Scientist: The target is a bacterial NADH pyrophosphatase: MRFCPNCGHAVNMTIPKGDNRERAVCPQCDFIDYDNPRLITGTLPLYKGKVLLCKRNIEPRFGYWTLPAGFMENQETTREGALRETLEESGSNATCKQAFSMISIPHINQIHLFYLAELEQDDFHATEESSEVALFDLDNIPWDELAFSSVSKTLNFFIEDHKKGHYGFHEDTIIFNAVSE

The starting minibinder is: QSFFAALFAGNEEPDLELIRDIADMYLDQQLYENRGDPAGRKAAIEFMEEEFEAIFAALEEYLARQ

Here is the predicted structure of the unmutated complex.
């Protein structure tokens, strides 16, 4: 943030009184930008045992496959955001079954949250953000063409749980400086 | 200094695929947050291009030390 959203004055990076982190602070009106993490919410949509994937029609990773997901908005629940993004990106309505994966990416201050969901009908279609929307058998997932590792991790958790016959909740991280075992 | 290239600190082998993955998740956010601002979107793309140049330069230095 370079300018105060309240008064337009340039902001300074400083540690506000009672805080322990640098924040963008307006010296004119004392506005503080806390700059909290962004939550991305979406679904792993299922139809008759197949997974719905969306082919990206936007940068970055144009033409790669992903799960329908996007940035959570204020005044909605994580489930509402996940279903909204699923409709926007796939053209189809789904029902959330359970929270399924949550992946923290702390270097970029993001959290990716996915729900297992079921499509009621096979009425999905291409949208402005998705050039293709398609069902994939579990043994035909385009692993080398997935947009982000949060998608790959979530699909792997699903396949593992599917083999076990029981679906849990999976927490993971994407970090740069993993310590070798 | 490079935001992503700093990840080559220490003696750890760089994971370029992971760095690109995280960098693209970051770019996705920047393009979304600047969805009504063409200059802001262009700046986000240019930032990432500069970051990738710095990442490749750091990788070349790492490989030269091996």

All structures and binding effects here are computed, not measured.

Determine whether the binder variant with p.Asp24Gln and p.Met25Leu retains, exceeds or falls short of the starting design's binding.

Colleague: It is predicted to fall short. In the binder's second helix, Gln24 still touches target Arg61 but loses the salt bridge. Leu25 gives up methionine's contacts with target Ile105 and Ile174 and picks up Ile108. Either the lost charge or the shorter reach could be responsible.

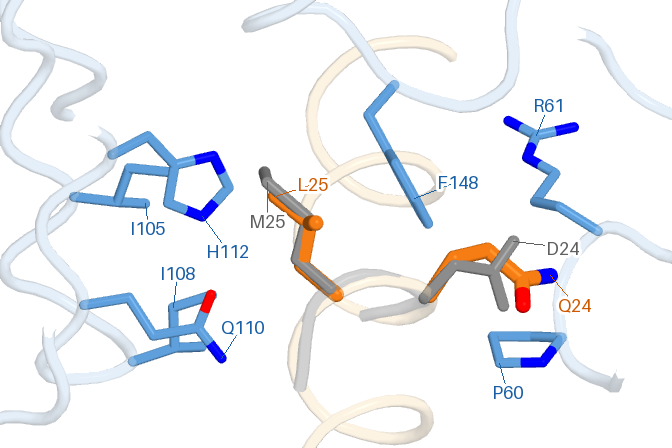
Replacements p.Met25Leu and p.Asp24Gln near target Arg61, Ile105 and Phe148, with old side chains gray, new ones orange and target residues blue. Only one of the repeated predictions is pictured each time, with dashes for its possible hydrogen bonds; a bond that most other predictions lack is treated as absent in the text.

Scientist: Do p.Met25Phe, p.Leu27Phe and p.Gln29Glu confer improved recognition?

Colleague: No, predicted recognition worsens greatly. Phe25 trades target Ile174 for Ile108, while Phe27 and Glu29 keep their predecessors' partners. In the binder's first helix, Phe3 and Phe4 lose target His107. A rigid ring at 25 may shift how the binder sits, though it isn't tested alone.

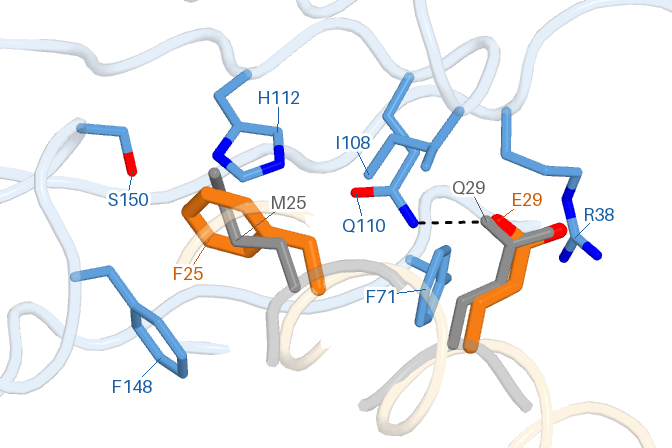
Replacements p.Met25Phe and p.Gln29Glu near target Arg38, Phe71 and Phe148.

Scientist: Is the variant with p.Phe3Ile, p.Asp24Ser and p.Met25Phe an improvement?

Colleague: No, it's a large predicted step backward. Ser24 cannot form the salt bridge to target Arg61. Ile3 makes a backbone hydrogen bond to target His107, but the first helix loses its packing against target His107 and Ile108. Phe25 touches more residues than methionine, apparently without compensating.

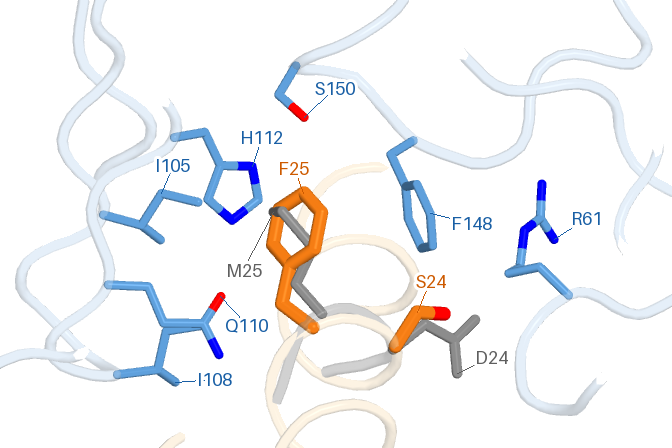
Replacements p.Met25Phe and p.Asp24Ser near target Arg61, His112 and Phe148.

Scientist: Do p.Asn11Gln and p.Leu18Glu improve binding?

Colleague: Yes, in the predictions, and both are carried forward. The longer Gln11, in the binder's loop, reaches target Phe176, where asparagine has no steady contact. Glu18 touches that ring as leucine does. Binder Arg20 also no longer sits near target Arg61, which may ease repulsion. Neither replacement can take sole credit.

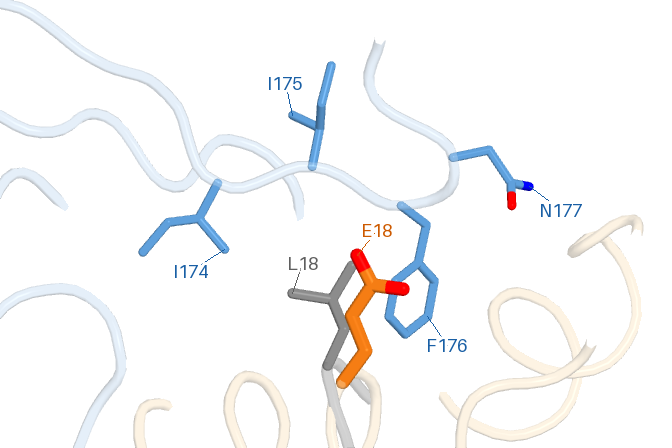
Replacement p.Leu18Glu beside target Ile174 and Phe176.

Scientist: Can you tell me whether p.Ile22Leu, p.Tyr26Lys and p.Gln29Thr improve or worsen binding?

Colleague: They are expected to worsen it relative to the best design so far. Leu22 trades target Ile174 for His107, and Lys26 puts a charge beside the target's nonpolar Ile108. The shorter Thr29 loses target Arg38, and binder Met25 loses its backbone hydrogen bond to target Gln110. Any of these could contribute.

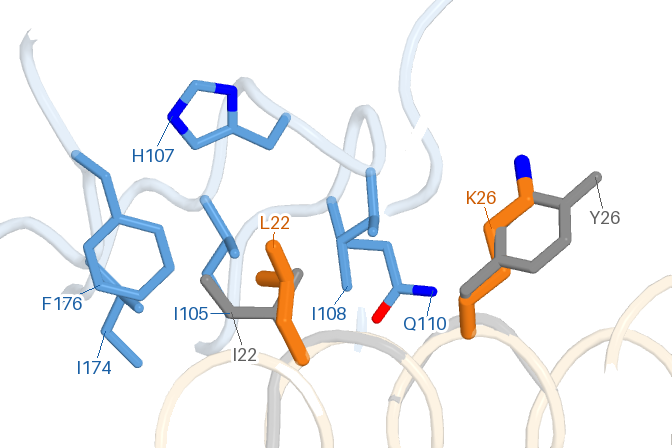
Replacements p.Ile22Leu and p.Tyr26Lys near target His107, Ile108 and Gln110.

Scientist: True or false: with p.Leu7Ile, p.Glu18Leu and p.Tyr32Arg, the binder no longer binds as well as the best design so far.

Colleague: False; it is predicted to bind about as well, so nothing is adopted. Ile7 and Leu18 keep the same partners. Arg32 swaps a hydrogen bond to target Glu73 for a salt bridge to target Glu129, which binder Arg35 also engages. However, it approaches the target's positive Arg56, so gains and costs may cancel.

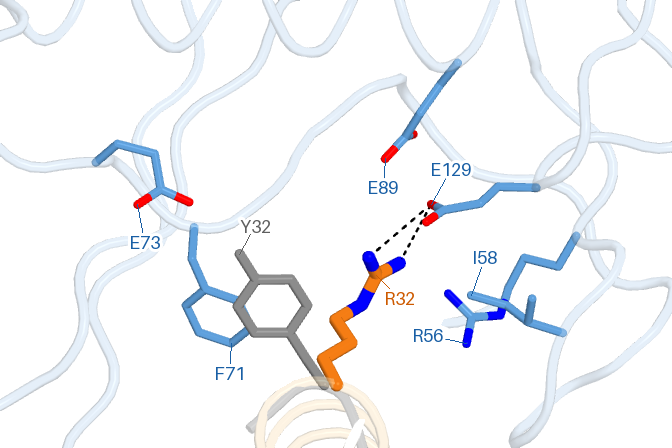
Replacement p.Tyr32Arg among target Arg56, Phe71, Glu73 and Glu129.

Scientist: Does the variant with p.Phe3Val, p.Phe8Met and p.Tyr26Trp match, exceed or fall short of the best design so far?

Colleague: Its computed binding falls far short. The small Val3 loses target His107, Met8 loses a glancing contact with target Phe176, and binder Phe4 leaves target Ile108. Trp26 rests against that isoleucine as tyrosine does, so a loosened first helix seems the likelier cause.

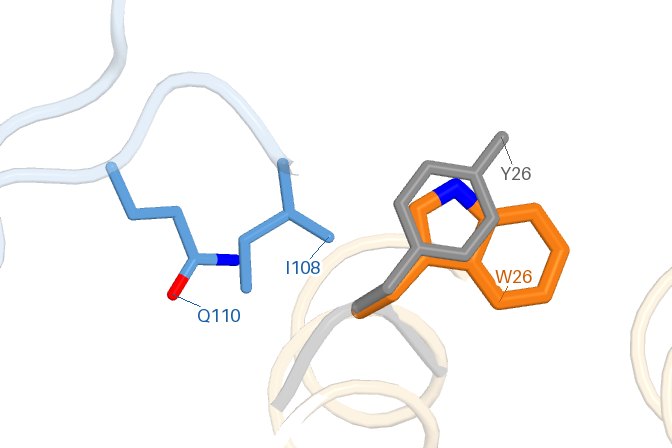
Replacement p.Tyr26Trp beside target Ile108 and Gln110.

Scientist: Do p.Phe3Tyr, p.Gly10Ala and p.Ile22Leu give better recognition?

Colleague: Yes, predicted recognition improves, and all three are kept. Tyr3 retains the ring contact with target His107 and adds a hydrogen bond to its backbone. Ala10 has no steady target contact, though alanine generally suits helices better than glycine. Leu22 again trades target Ile174 for His107. The new hydrogen bond is a plausible contributor, but no variant isolates it.

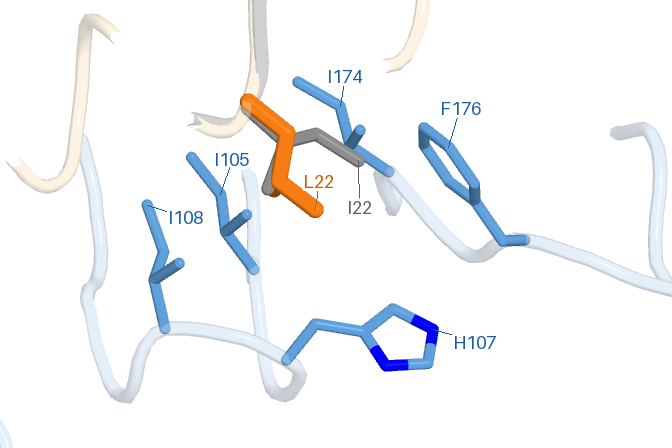
Replacement p.Ile22Leu among target His107, Ile108 and Phe176.

Scientist: Is the variant with p.Gln11Phe and p.Asp21Gln an improvement on that design?

Colleague: No, modelled binding drops sharply. Binder Asp21 hydrogen-bonds to both the backbone and side chain of target Ser149, whereas Gln21 keeps only the backbone bond and leans on target Phe148. Phe11 adds target Asn177, but binder Leu7, Asp28 and Leu31 each lose packing. The short carboxylate may help position the second helix.

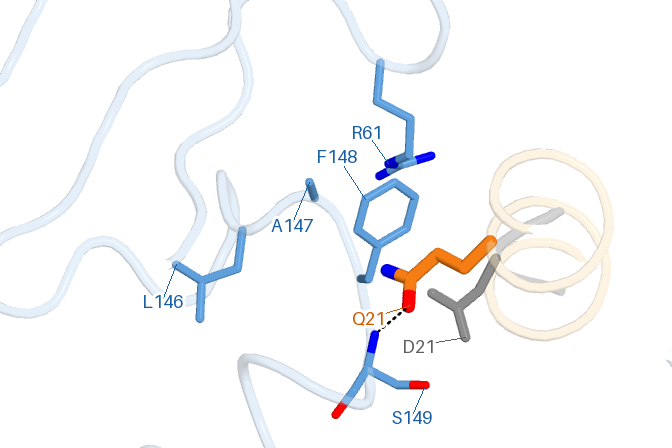
Replacement p.Asp21Gln beside target Phe148 and Ser149.

Scientist: Do p.Glu18Leu and p.Gln29Ile improve binding?

Colleague: No, they make predicted binding much worse. Ile29 touches target Ile40, Phe71 and Gln110, but loses glutamine's hydrogen bond to the last of these and its contact with target Arg38. Leu18 still meets target Phe176 and appears in an earlier neutral variant, so suspicion falls mainly on position 29.

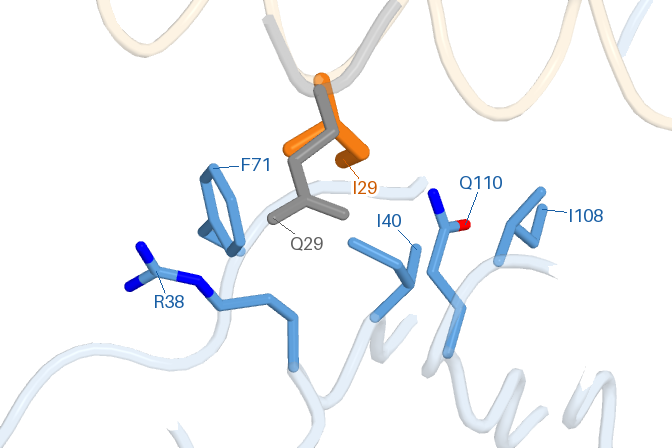
Replacement p.Gln29Ile among target Arg38, Ile40, Phe71 and Gln110.

Scientist: Do p.Leu22Met and p.Tyr32Phe improve or worsen binding?

Colleague: Neither; the prediction looks neutral, and the best design so far stands. Met22 extends to target Ile105 and Ile174. Phe32 stays against target Phe71 but lacks the hydroxyl that bonds to target Glu73. These effects may offset each other, or both may be small.

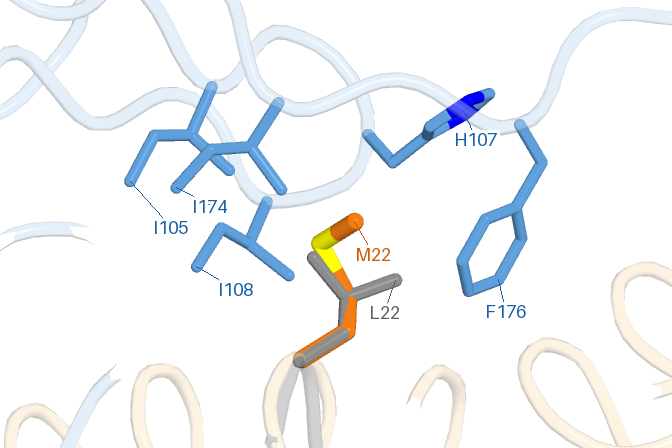
Replacement p.Leu22Met among target Ile105, Ile174 and Phe176.

Scientist: True or false: with p.Ile19Trp, p.Met25Asn and p.Asp28Gln, the binder no longer binds as well.

Colleague: True, it is predicted to bind far less well. The short, polar Asn25 loses target Ile105 and His112, probably leaving a largely nonpolar site underfilled. Gln28 offers target Arg56 a hydrogen bond in place of a salt bridge. Trp19 keeps target Phe176, while binder Leu27 and Leu31 lose target Pro60 and Glu59, respectively.

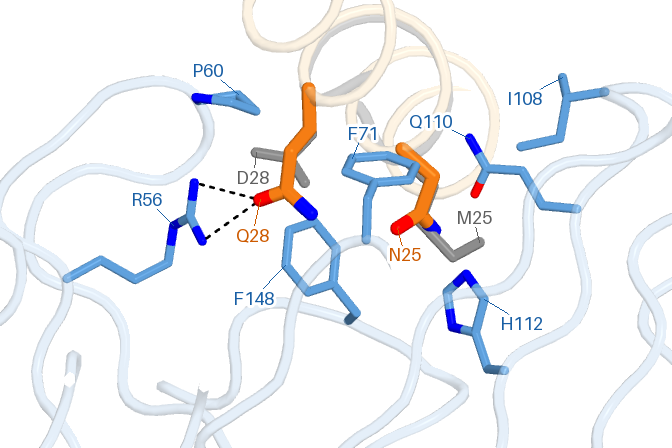
Replacements p.Met25Asn and p.Asp28Gln near target Arg56, His112 and Phe148.

Scientist: Determine whether the variant with p.Glu17Lys and p.Glu18Pro matches, exceeds or falls short of the best design so far.

Colleague: Its expected binding falls short, and the contacts explain little. Lys17 loses only a faint contact with target Arg61, and Pro18 still meets target Phe176. Proline might disturb the second helix, or lysine might be unwelcome near the arginine.

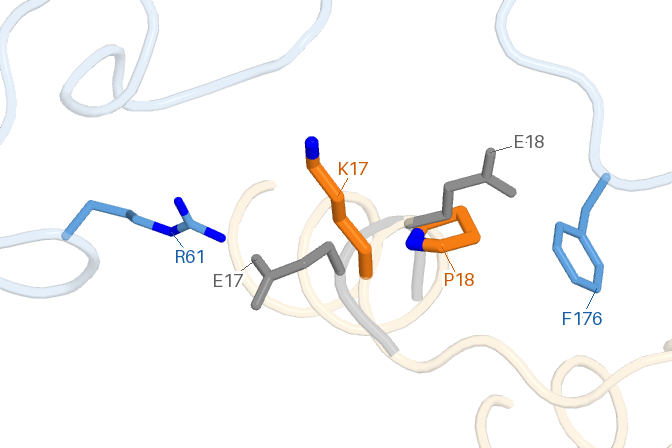
Replacements p.Glu18Pro and p.Glu17Lys with target Arg61 and Phe176.

Scientist: Do p.Ile19Met, p.Leu22Tyr and p.Asp24Phe confer improved recognition?

Colleague: No, computed recognition is far worse. Met19 keeps target Phe176. Tyr22 gains hydrogen bonds to the backbone of target Ile174 and Ile175 but leaves Ile108, and Phe24 forfeits the salt bridge to target Arg61. Every variant lacking binder Asp24 fares worse, suggesting its charge matters, although other replacements always come along.

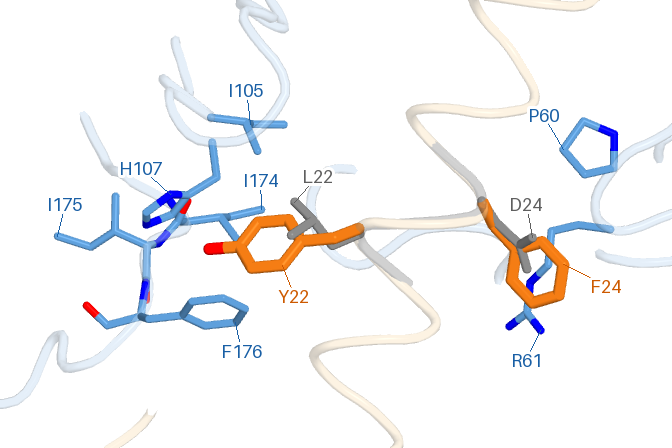
Replacements p.Leu22Tyr and p.Asp24Phe near target Arg61, Ile174 and Ile175.

Scientist: Is the variant with p.Ile19Met, p.Leu22Asn and p.Asp28Gly an improvement?

Colleague: No, it's a major predicted setback. The binder cannot be placed reliably, so there are no new contacts to interpret. Asn22 presumably suits leucine's nonpolar site poorly, while Gly28 removes the charged partner of target Arg56 and may weaken the helix.

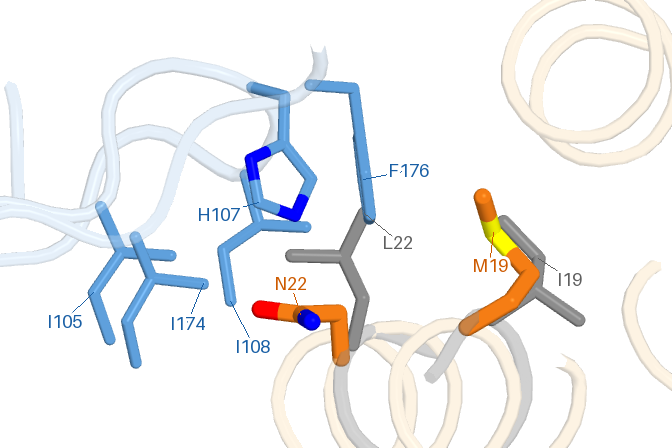
Replacements p.Leu22Asn and p.Ile19Met with target His107, Ile108 and Phe176.

Scientist: Do p.Ala10Asn and p.Tyr26Trp improve binding?

Colleague: No, they are predicted to be roughly neutral and aren't kept. Asn10 only grazes target Asn177 and Val179, and Trp26 preserves the contact with target Ile108. Tryptophan seems tolerated here, which supports blaming the first-helix replacements in the earlier Trp26 variant.

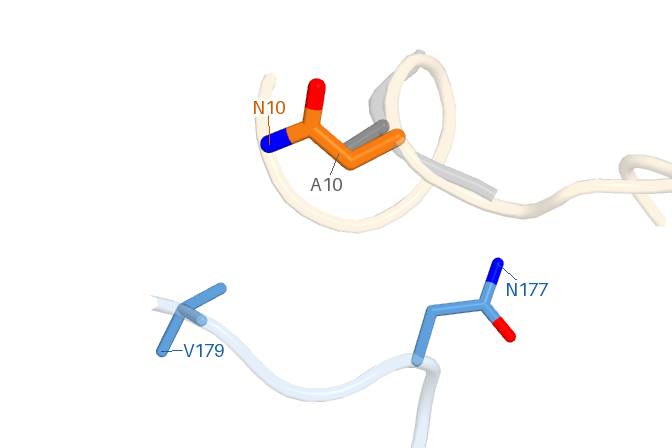
Replacement p.Ala10Asn near target Asn177 and Val179.

Scientist: Which design comes out best overall?

Colleague: The one carrying p.Phe3Tyr, p.Gly10Ala, p.Asn11Gln, p.Leu18Glu and p.Ile22Leu. It is predicted to bind far better than the start, with a confidently modelled interface.

Its sequence is: QSYFAALFAAQEEPDLEEIRDLADMYLDQQLYENRGDPAGRKAAIEFMEEEFEAIFAALEEYLARQ

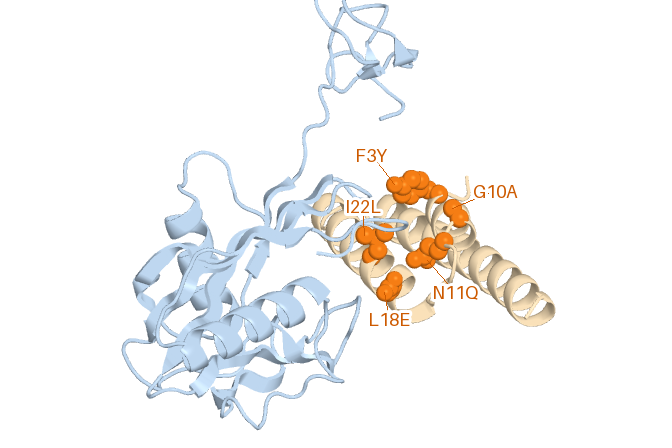
The whole final complex, with the target pale blue, the binder pale orange and side chains that differ from the start as orange spheres.

Scientist: What does this target want from a binder?

Colleague: Since the replacements come in groups, each position's role is an inference. The predictions favor a second helix with a nonpolar center: flexible Met25 against target Ile105, His112 and Phe148, leucine or methionine at 22, and an aromatic ring at 26 against target Ile108.

Around that center they favor specific polar pairs: binder Asp21 with target Ser149, Asp24 with target Arg61, Asp28 with target Arg56, and Gln29 with target Gln110. Binder Tyr3 against target His107 and Gln11 against target Phe176 extend the interface, while binder position 32 appears more tolerant.

They disfavor removing those aspartates, replacing Met25 or Gln29, putting a small branched side chain at 3, or introducing proline or glycine into the second helix. Extra contacts elsewhere do not rescue the variants that lose those polar pairs.